# Fitting a minibinder to a bacterial cysteine-rich domain

The surface this binder covers is a largely hydrophobic stretch of helices, loops and short strands on a bacterial cysteine-rich domain-containing protein. The 63-residue minibinder lies across it with its second and third helices.

Target sequence: MAIINFSKWAKVTAPLKGLKVAPYYGCQLVRPDGFDDPESPHSLDELVASLGADVVSWPLKARCCGSSLVMSEPELALELINKLLRNAQENGAQCLVTPCPLCQINLDAYQSQVNSRFKTRYNLPVLFLTQLMGIALGIAPDALGLQRNIVSPMRVLAPYL

Starting binder: DEEEEVLKLFKYFEENGFKNDYKEWHFEIDKKLFEKAKKSGDRELFRFVVRIIKFELKILLLQ

This is the structural model for those sequences.
Amino acid sequence: MAIINFSKWAKVTAPLKGLKVAPYYGCQLVRPDGFDDPESPHSLDELVASLGADVVSWPLKARCCGSSLVMSEPELALELINKLLRNAQENGAQCLVTPCPLCQINLDAYQSQVNSRFKTRYNLPVLFLTQLMGIALGIAPDALGLQRNIVSPMRVLAPYL
Amino acid sequence: DEEEEVLKLFKYFEENGFKNDYKEWHFEIDKKLFEKAKKSGDRELFRFVVRIIKFELKILLLQ
Repeated sequence: MAIINFSKWAKVTAPLKGLKVAPYYGCQLVRPDGFDDPESPHSLDELVASLGADVVSWPLKARCCGSSLVMSEPELALELINKLLRNAQENGAQCLVTPCPLCQINLDAYQSQVNSRFKTRYNLPVLFLTQLMGIALGIAPDALGLQRNIVSPMRVLAPYL
Repeated sequence: DEEEEVLKLFKYFEENGFKNDYKEWHFEIDKKLFEKAKKSGDRELFRFVVRIIKFELKILLLQ
């Protein structure tokens, strides 16, 4: 597997300087049939850093989000989501970023239910990796559909738009 | 050839459509990023973008 040189992209500019981003790999990036580059398990961290963002170091970044459980075991799924959101927030994240569509929707769409069930106040935007990269490449926010994220990323992202 | 795989997946989704707006939304972002990364001329960035998009499109197939 080739090492990606993100410095070419960020060396002229740091478009996301100061944004505290928690990269979320989930369990699907490390599965045999997923994105699955075990020789480069930190490639998402490196990409986010190359955009100039402050990469949040957090212990749960590769744990499952419970997306496979949401229909059959919704209470357990909410517990897993709560643990992830708490850990990311405790480690200073302003937003999460993930390349996994199932993880994105699971963490985004169920935050209000997690807040109600566990009496918390998470308001932690969850971005597709392609949305974050699009911002850095100068793609307009409406073309990235940022208004469609359930937890709105606009306050967090405003300085970078 | 991962770029060729992504182009085939784009064609598949364009021909078959989407059952919900979430999948369509995600697909449109992937297409915009693909084109922007290709036009950048940075081959290493483009290759990585293609790998990410391929992964995401395969997940959309399973949903």

Every structure and outcome here comes from computational prediction, with nothing measured. Each trial mutates the incumbent, the best binder so far, and is compared with it.

## Helix 2 and the start of helix 3

Is the binder improved by D21Y? It appears not; predicted binding is about the same. Binder D21, in helix 2, hydrogen-bonds through its backbone to target R148, whereas tyrosine finds no lasting partner. That bond seems dispensable, and the starting design remains the incumbent.

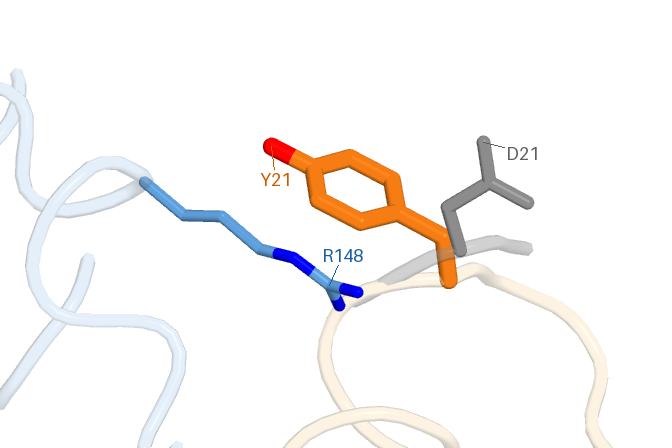
D21Y beside target R148, with the old side chain in gray, the new one in orange and target residues in blue. Throughout, dashed lines are the polar contacts of just the one model drawn; the text goes by what most predictions agree on, which may be fewer bonds.

Should you prioritize L33Y with R51K? No; predicted binding falls. Binder L33, in helix 2, rests against target T130 and M133. Tyrosine reaches F6, M133 and I139 and hydrogen-bonds to the T130 and G134 backbones, while K51 in helix 3 meets target L47. The binder moves, however, and its Y22 loses a hydrogen bond to target P101. The ring may be too bulky, though the lysine could contribute.

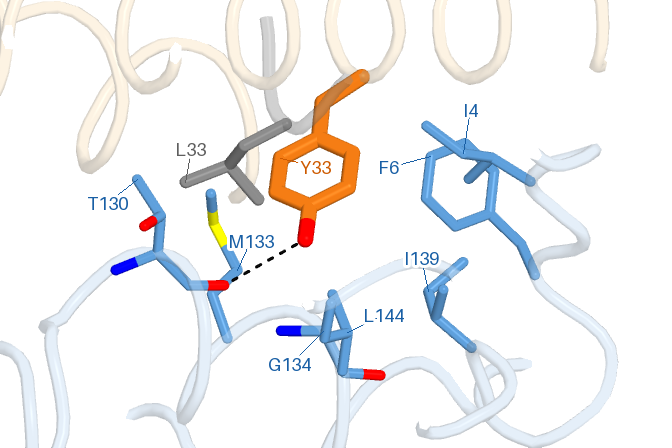
L33Y among target F6, T130, M133, G134 and I139.

Does L45V with R47F bring stronger binding? No; the prediction roughly matches the incumbent's. In helix 3, valine keeps leucine's contact with target W9, so a smaller hydrophobic group seems sufficient. Binder R47 only grazes target A2, and phenylalanine finds nothing to hold.

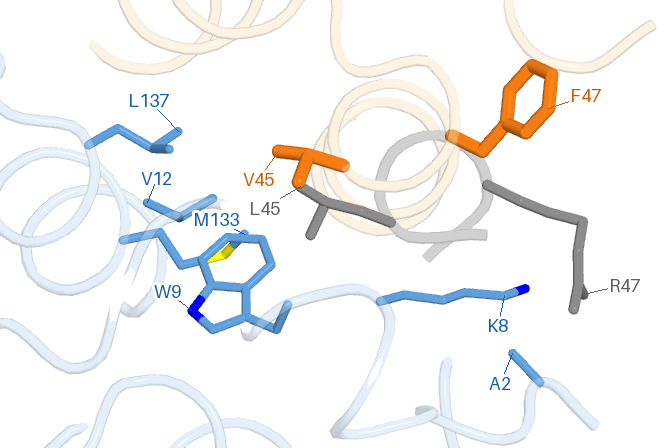
L45V and R47F near target A2, W9 and L137.

Would Y22Q leave the binder binding any differently? Essentially no, by prediction. Binder Y22, in helix 2, lies against target P101, I105 and F128 and hydrogen-bonds to the P101 backbone. Glutamine retains only I105. New contacts elsewhere, including binder L60 with target P101, may compensate.

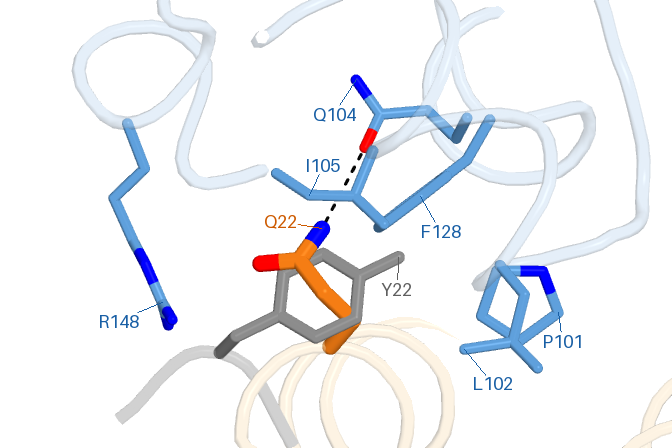
Y22Q beside target P101, I105 and F128.

## The target's F35 patch and R148 edge

Is the binder improved by R51H with F55W? Apparently not; computed binding hardly changes. Histidine settles against target F35, which arginine merely brushes. Further along helix 3, tryptophan keeps phenylalanine's contacts with target L29, F35 and P99 but loses Q28. This nonpolar patch seems to accommodate a larger ring without rewarding it.

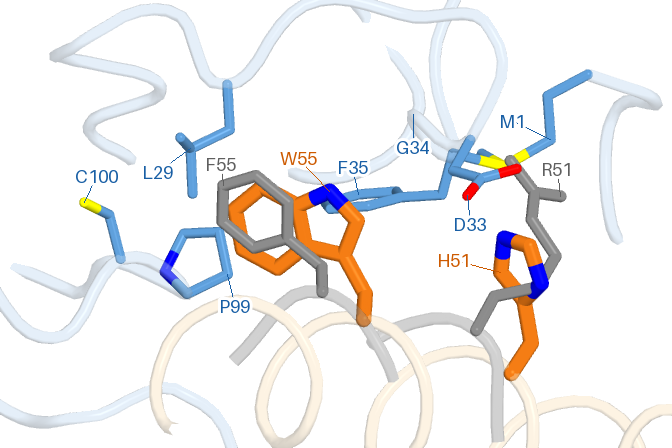
F55W and R51H near target L29, F35 and P99.

Should W25E with Q63I go high on your list? No; binding is predicted to fall. Binder W25, in helix 2, spreads across target F128, G145, R148 and N149 and hydrogen-bonds to the L144 backbone. Glutamate keeps only R148, forming a salt bridge, and neighboring binder residues H26 and I29 lose contacts too. At the binder's tail, isoleucine touches target L102 just as glutamine does. The likelier cause is that an exposed charge pair cannot replace the ring's broad coverage.

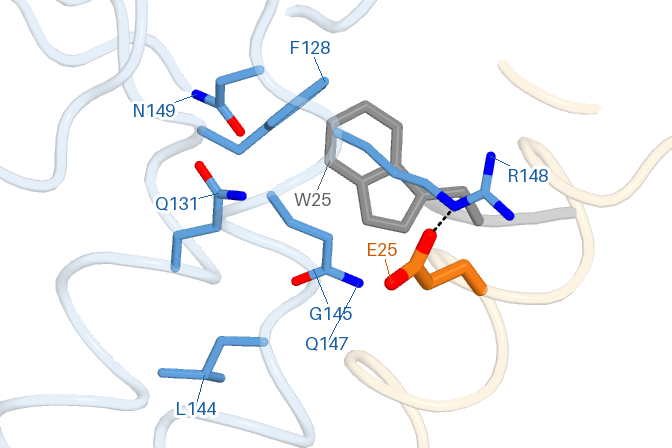
W25E among target F128, L144, G145, R148 and N149.

Does F55M bring stronger binding? No; modelled binding stays level. Methionine holds target F35 and P99 while giving up Q28 and L29. A flexible hydrophobic chain can apparently stand in for the ring, but the mutation is not carried forward from this trial.

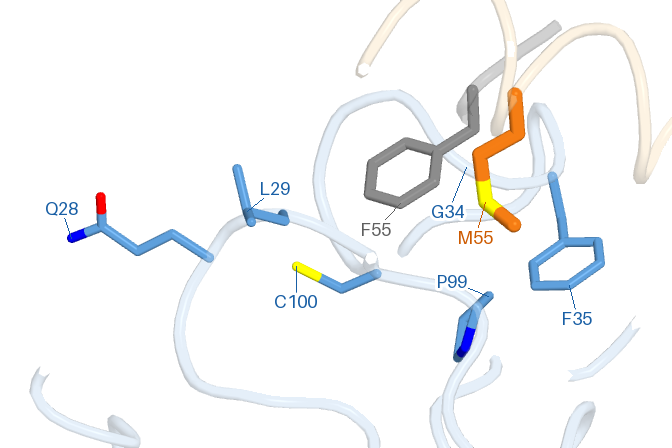
F55M beside target Q28, L29, F35 and P99.

Would V49L with F55Y make any difference? Yes, the binder is expected to bind more weakly. In helix 3, leucine presses against target M133, which valine only skims. Tyrosine hydrogen-bonds to the target's Q28 and L29 backbones but leaves P99. Crowding at M133 or the cost of burying a hydroxyl might be responsible; the contacts do not settle it.

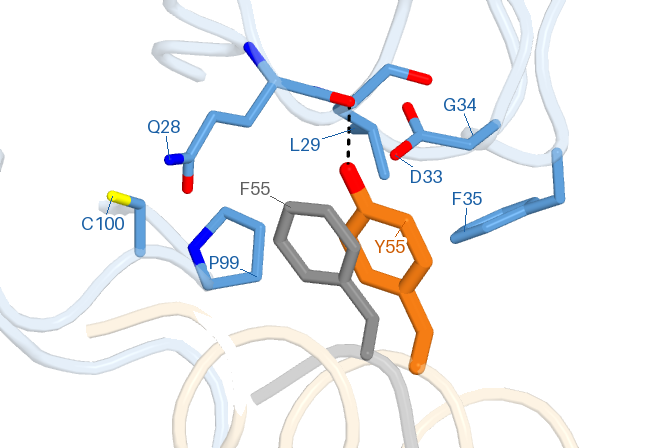
F55Y among target Q28, L29, G34, F35 and P99.

Is the binder improved by I52V with E56Q? It appears so; predicted binding strengthens, and this pair joins the incumbent. In the middle of helix 3, valine keeps isoleucine's contacts with target F35 and L129 and adds M133. Glutamate at binder position 56 lies against target P99 and P101, whereas glutamine only skims P99 and T130. Removing a charge beside nonpolar prolines may help, as may the smaller valine's fit, but neither mutation is tested alone.

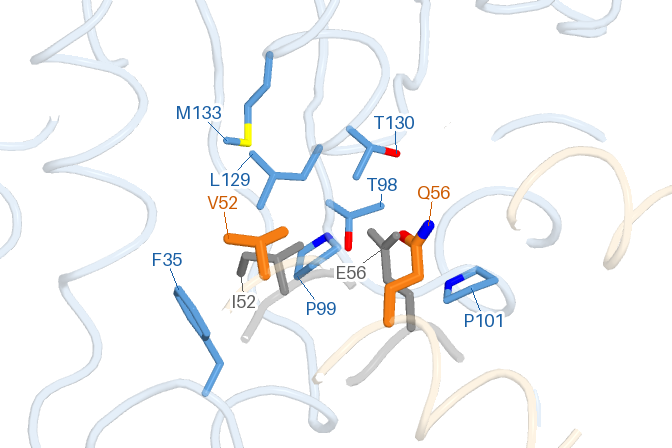
I52V and E56Q near target F35, P99, P101, L129 and M133.

Should you prioritize E44G with F55Y? There is no particular reason to; predicted binding is unchanged. Binder position 44, early in helix 3, only grazes target F6 with either residue. Tyrosine retains P99 but loses target L29, G34 and F35, while binder Q56 gains a hydrogen bond to the P99 backbone. Tyrosine is tolerated here, which casts some suspicion on V49L earlier, although the incumbent has since changed.

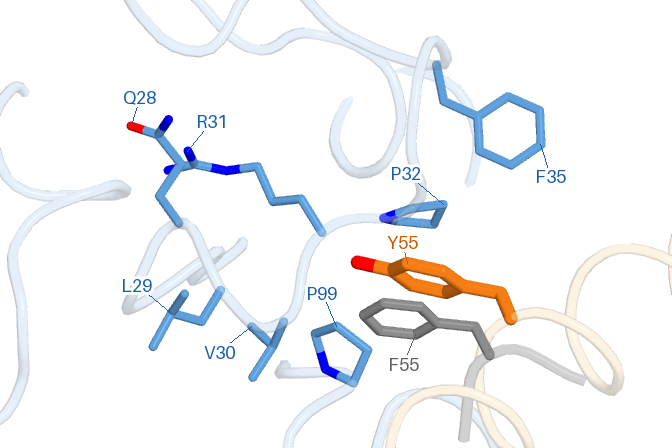
F55Y near target L29, F35 and P99.

## Around target M133 and along the rim

Does L33A with E44M bring stronger binding? No; computed binding weakens. Binder L33 now nestles against target T130, M133 and L137, and alanine scarcely reaches that surface. Methionine at 44 makes no lasting contact. Since that position has just tolerated glycine, the lost hydrophobic filling at 33 is the more plausible cause.

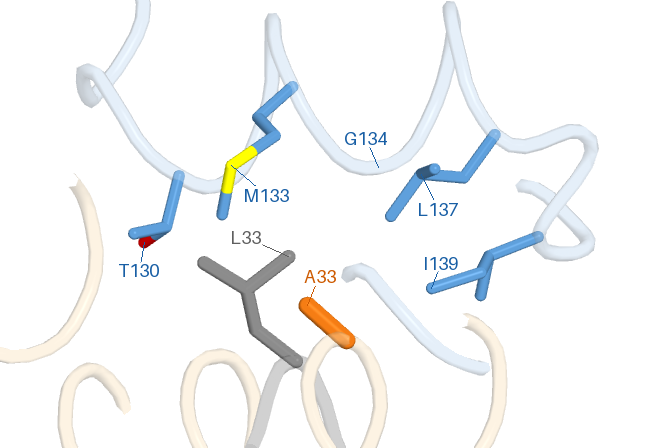
L33A beside target T130, M133, L137 and I139.

Would E44D with I59Y change how the binder holds on? Yes, it is predicted to hold more weakly. Aspartate remains peripheral, brushing target K8. Near the end of helix 3, tyrosine keeps isoleucine's contact with target P101 and adds C100, while binder F55 loses target L29. The larger ring may disturb its neighbor's seating, though the pairing leaves this uncertain.

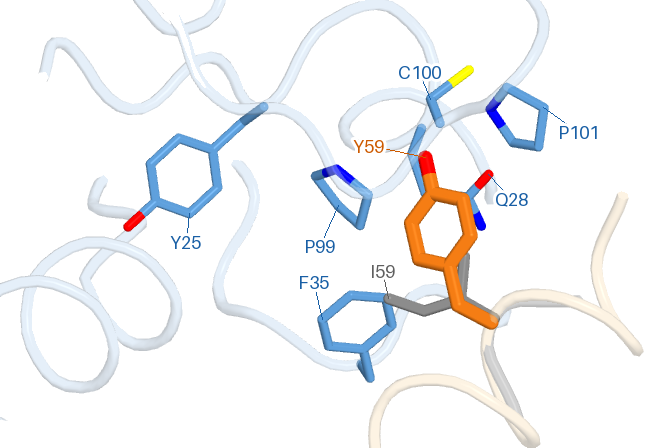
I59Y near target P99, C100 and P101, with the old binder laid onto the new pose.

Is the binder improved by R51V with L62E? It appears not; the prediction barely moves. Valine gives up arginine's contact with target F35, and binder position 62 stays clear of the target with either side chain. Both helix 3 positions seem to contribute little.

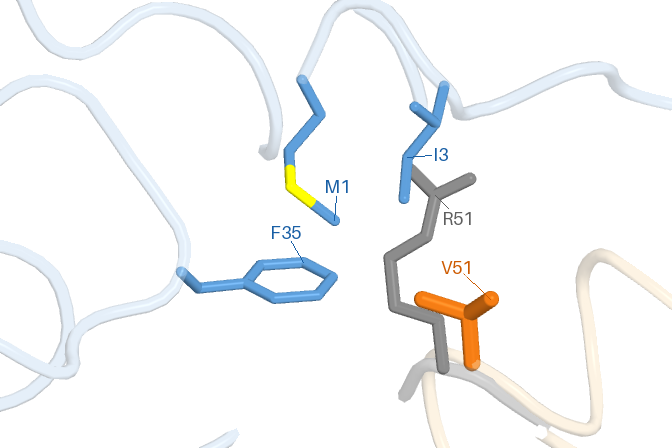
R51V near target M1, I3 and F35.

Should you favor W25H? Not especially; expected binding is about the same. Histidine keeps target G145 and R148 but loses F128, N149 and the hydrogen bond to L144. Meanwhile, binder D30 gains a hydrogen bond to target T130. A small ring may preserve enough of this edge, in contrast to the earlier variant containing glutamate.

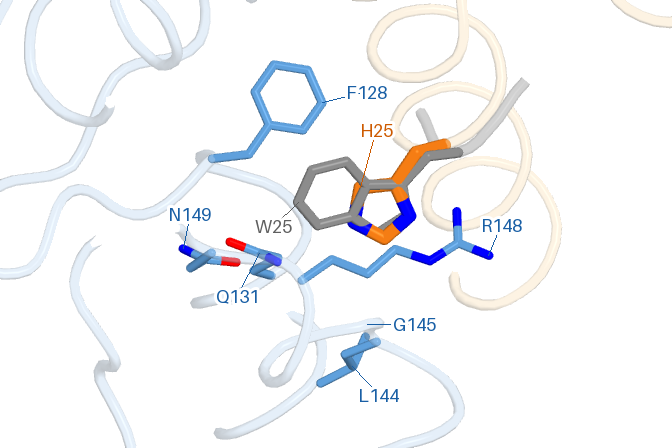
W25H among target F128, L144, G145, R148 and N149.

Does F48T with F55M bring stronger binding? Yes, stronger binding is predicted, and both mutations enter the incumbent. In helix 3, binder F48 leans on target F6, L47 and M133, whereas threonine touches I4. Methionine keeps target L29, F35 and P99. Binder L45 regains target W9, and binder Q56 hydrogen-bonds to the P99 backbone. Slimmer side chains may let the helix settle better. F55M alone made no difference on the starting design, so the gain may depend on T48 or on the mutations adopted since.

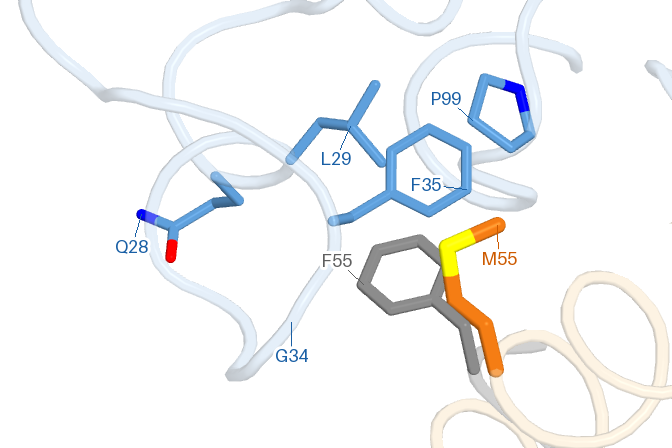
F55M beside target L29, G34, F35 and P99.

Would L33Y with V49S leave the binder binding differently? Yes, far more weakly in the prediction. Tyrosine leaves target T130 and reaches L47, L51, M133 and L137, while serine trades valine's faint contact with M133 for one with L47. The binder slides into another position, and its Y22 loses hydrogen bonds to target P101 and Q104. Both trials containing L33Y displace the binder, suggesting that the ring is too large, although the polar serine may add to the damage.

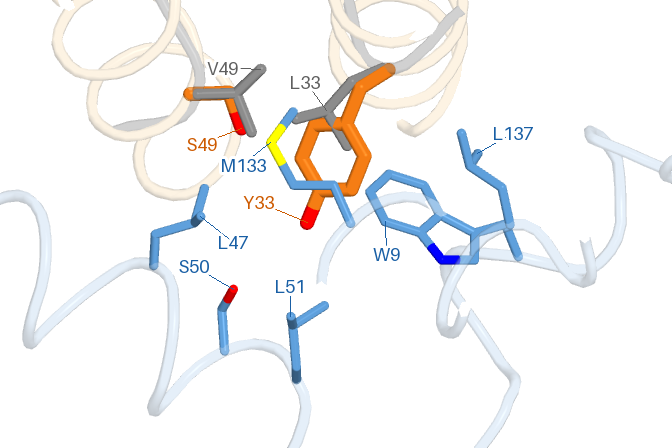
L33Y and V49S near target L47, L51, M133 and L137, with the old binder laid onto the new pose.

## The patch at target P101 and F128

Is the binder improved by H26L? It appears so; predicted binding rises, and the mutation is carried forward. In helix 2, leucine touches the same target residues as histidine, P101 and F128. Both are nonpolar, so a greasy side chain probably suits them better than a polar ring that must shed water. Binder D30 also gains a hydrogen bond to target T130, and binder W25 switches its hydrogen bond from the L144 backbone to G145.

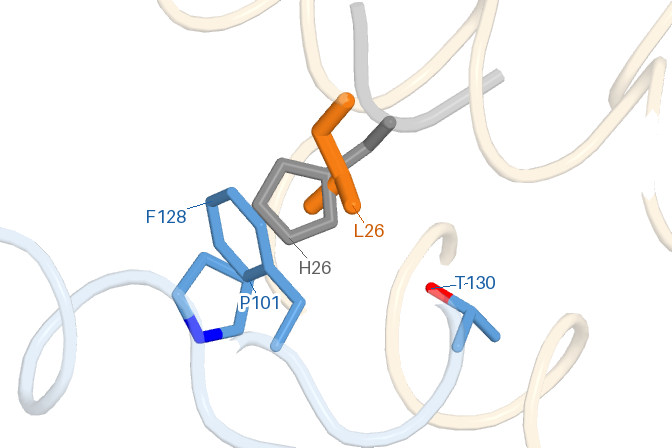
H26L beside target P101, F128 and T130.

Should you prioritize Y22E with W25H? No; modelled binding falls. Glutamate keeps only target I105, losing tyrosine's contacts with P101, Q104 and F128. Histidine again keeps just G145 and R148, and binder I29 also loses target F128. Y22Q and W25H were each tolerated on earlier incumbents, so the cost may lie in the new charge or in uncovering F128 from several sides at once.

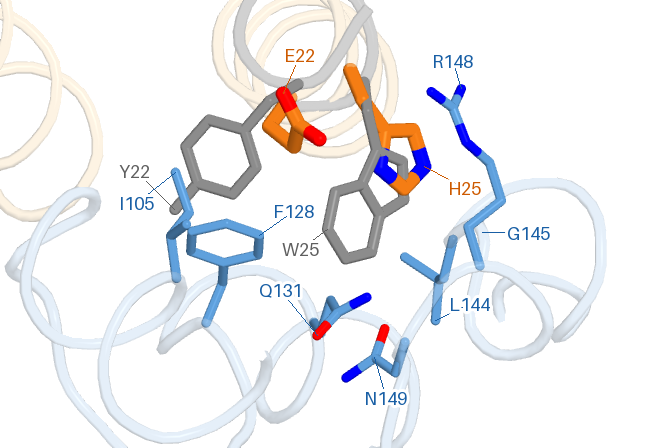
W25H and Y22E near target I105, F128, G145 and R148.

## What this surface asks of a binder

The best design combines H26L, F48T, I52V, F55M and E56Q. It is predicted to bind far better than the starting design, with a confidently modelled interface.

Its sequence: DEEEEVLKLFKYFEENGFKNDYKEWLFEIDKKLFEKAKKSGDRELFRTVVRVIKMQLKILLLQ

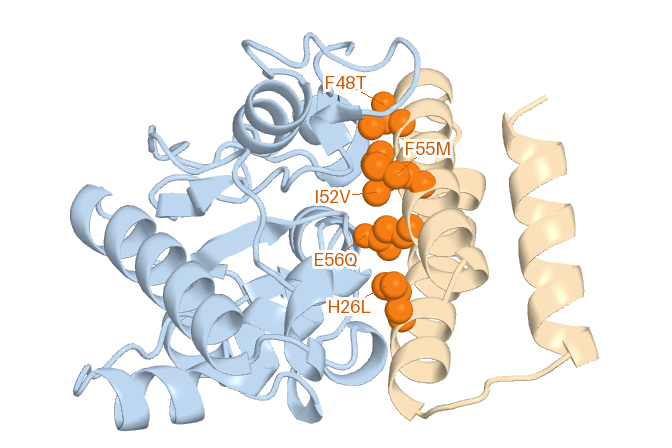
The whole final complex, with the target in pale blue, the binder in pale orange and side chains that differ from the start as orange spheres.

On helix 2, the predictions favor nonpolar cover for target P101 and F128. Leucine at binder position 26 has the clearest support, because it helps on its own. Around it, Y22, W25 and I29 share the covering of F128; either large aromatic can be exchanged, but keeping both is the safer choice. Position 33 appears to need a medium hydrophobic residue such as leucine against target T130 and M133.

On helix 3, the predictions favor modest side chains, judged in pairs: V52 against target L129 and M133 with a neutral Q56 near P99, and T48 beside target I4 with M55 against L29 and P99. Position 55 accepts several side chains, and L45 supplies hydrophobic contact with target W9. Binder positions 21, 44, 47, 51 and 62 appear to matter little.

The predictions argue most strongly against tyrosine at 33. Alanine there, glutamate at 22 or 25, tyrosine at 59 and replacements for V49 also appear only in weaker predicted binders, though always alongside another mutation. Added hydrogen bonds or a salt bridge do not reliably help; on this surface, well-fitted nonpolar contact seems to count for more.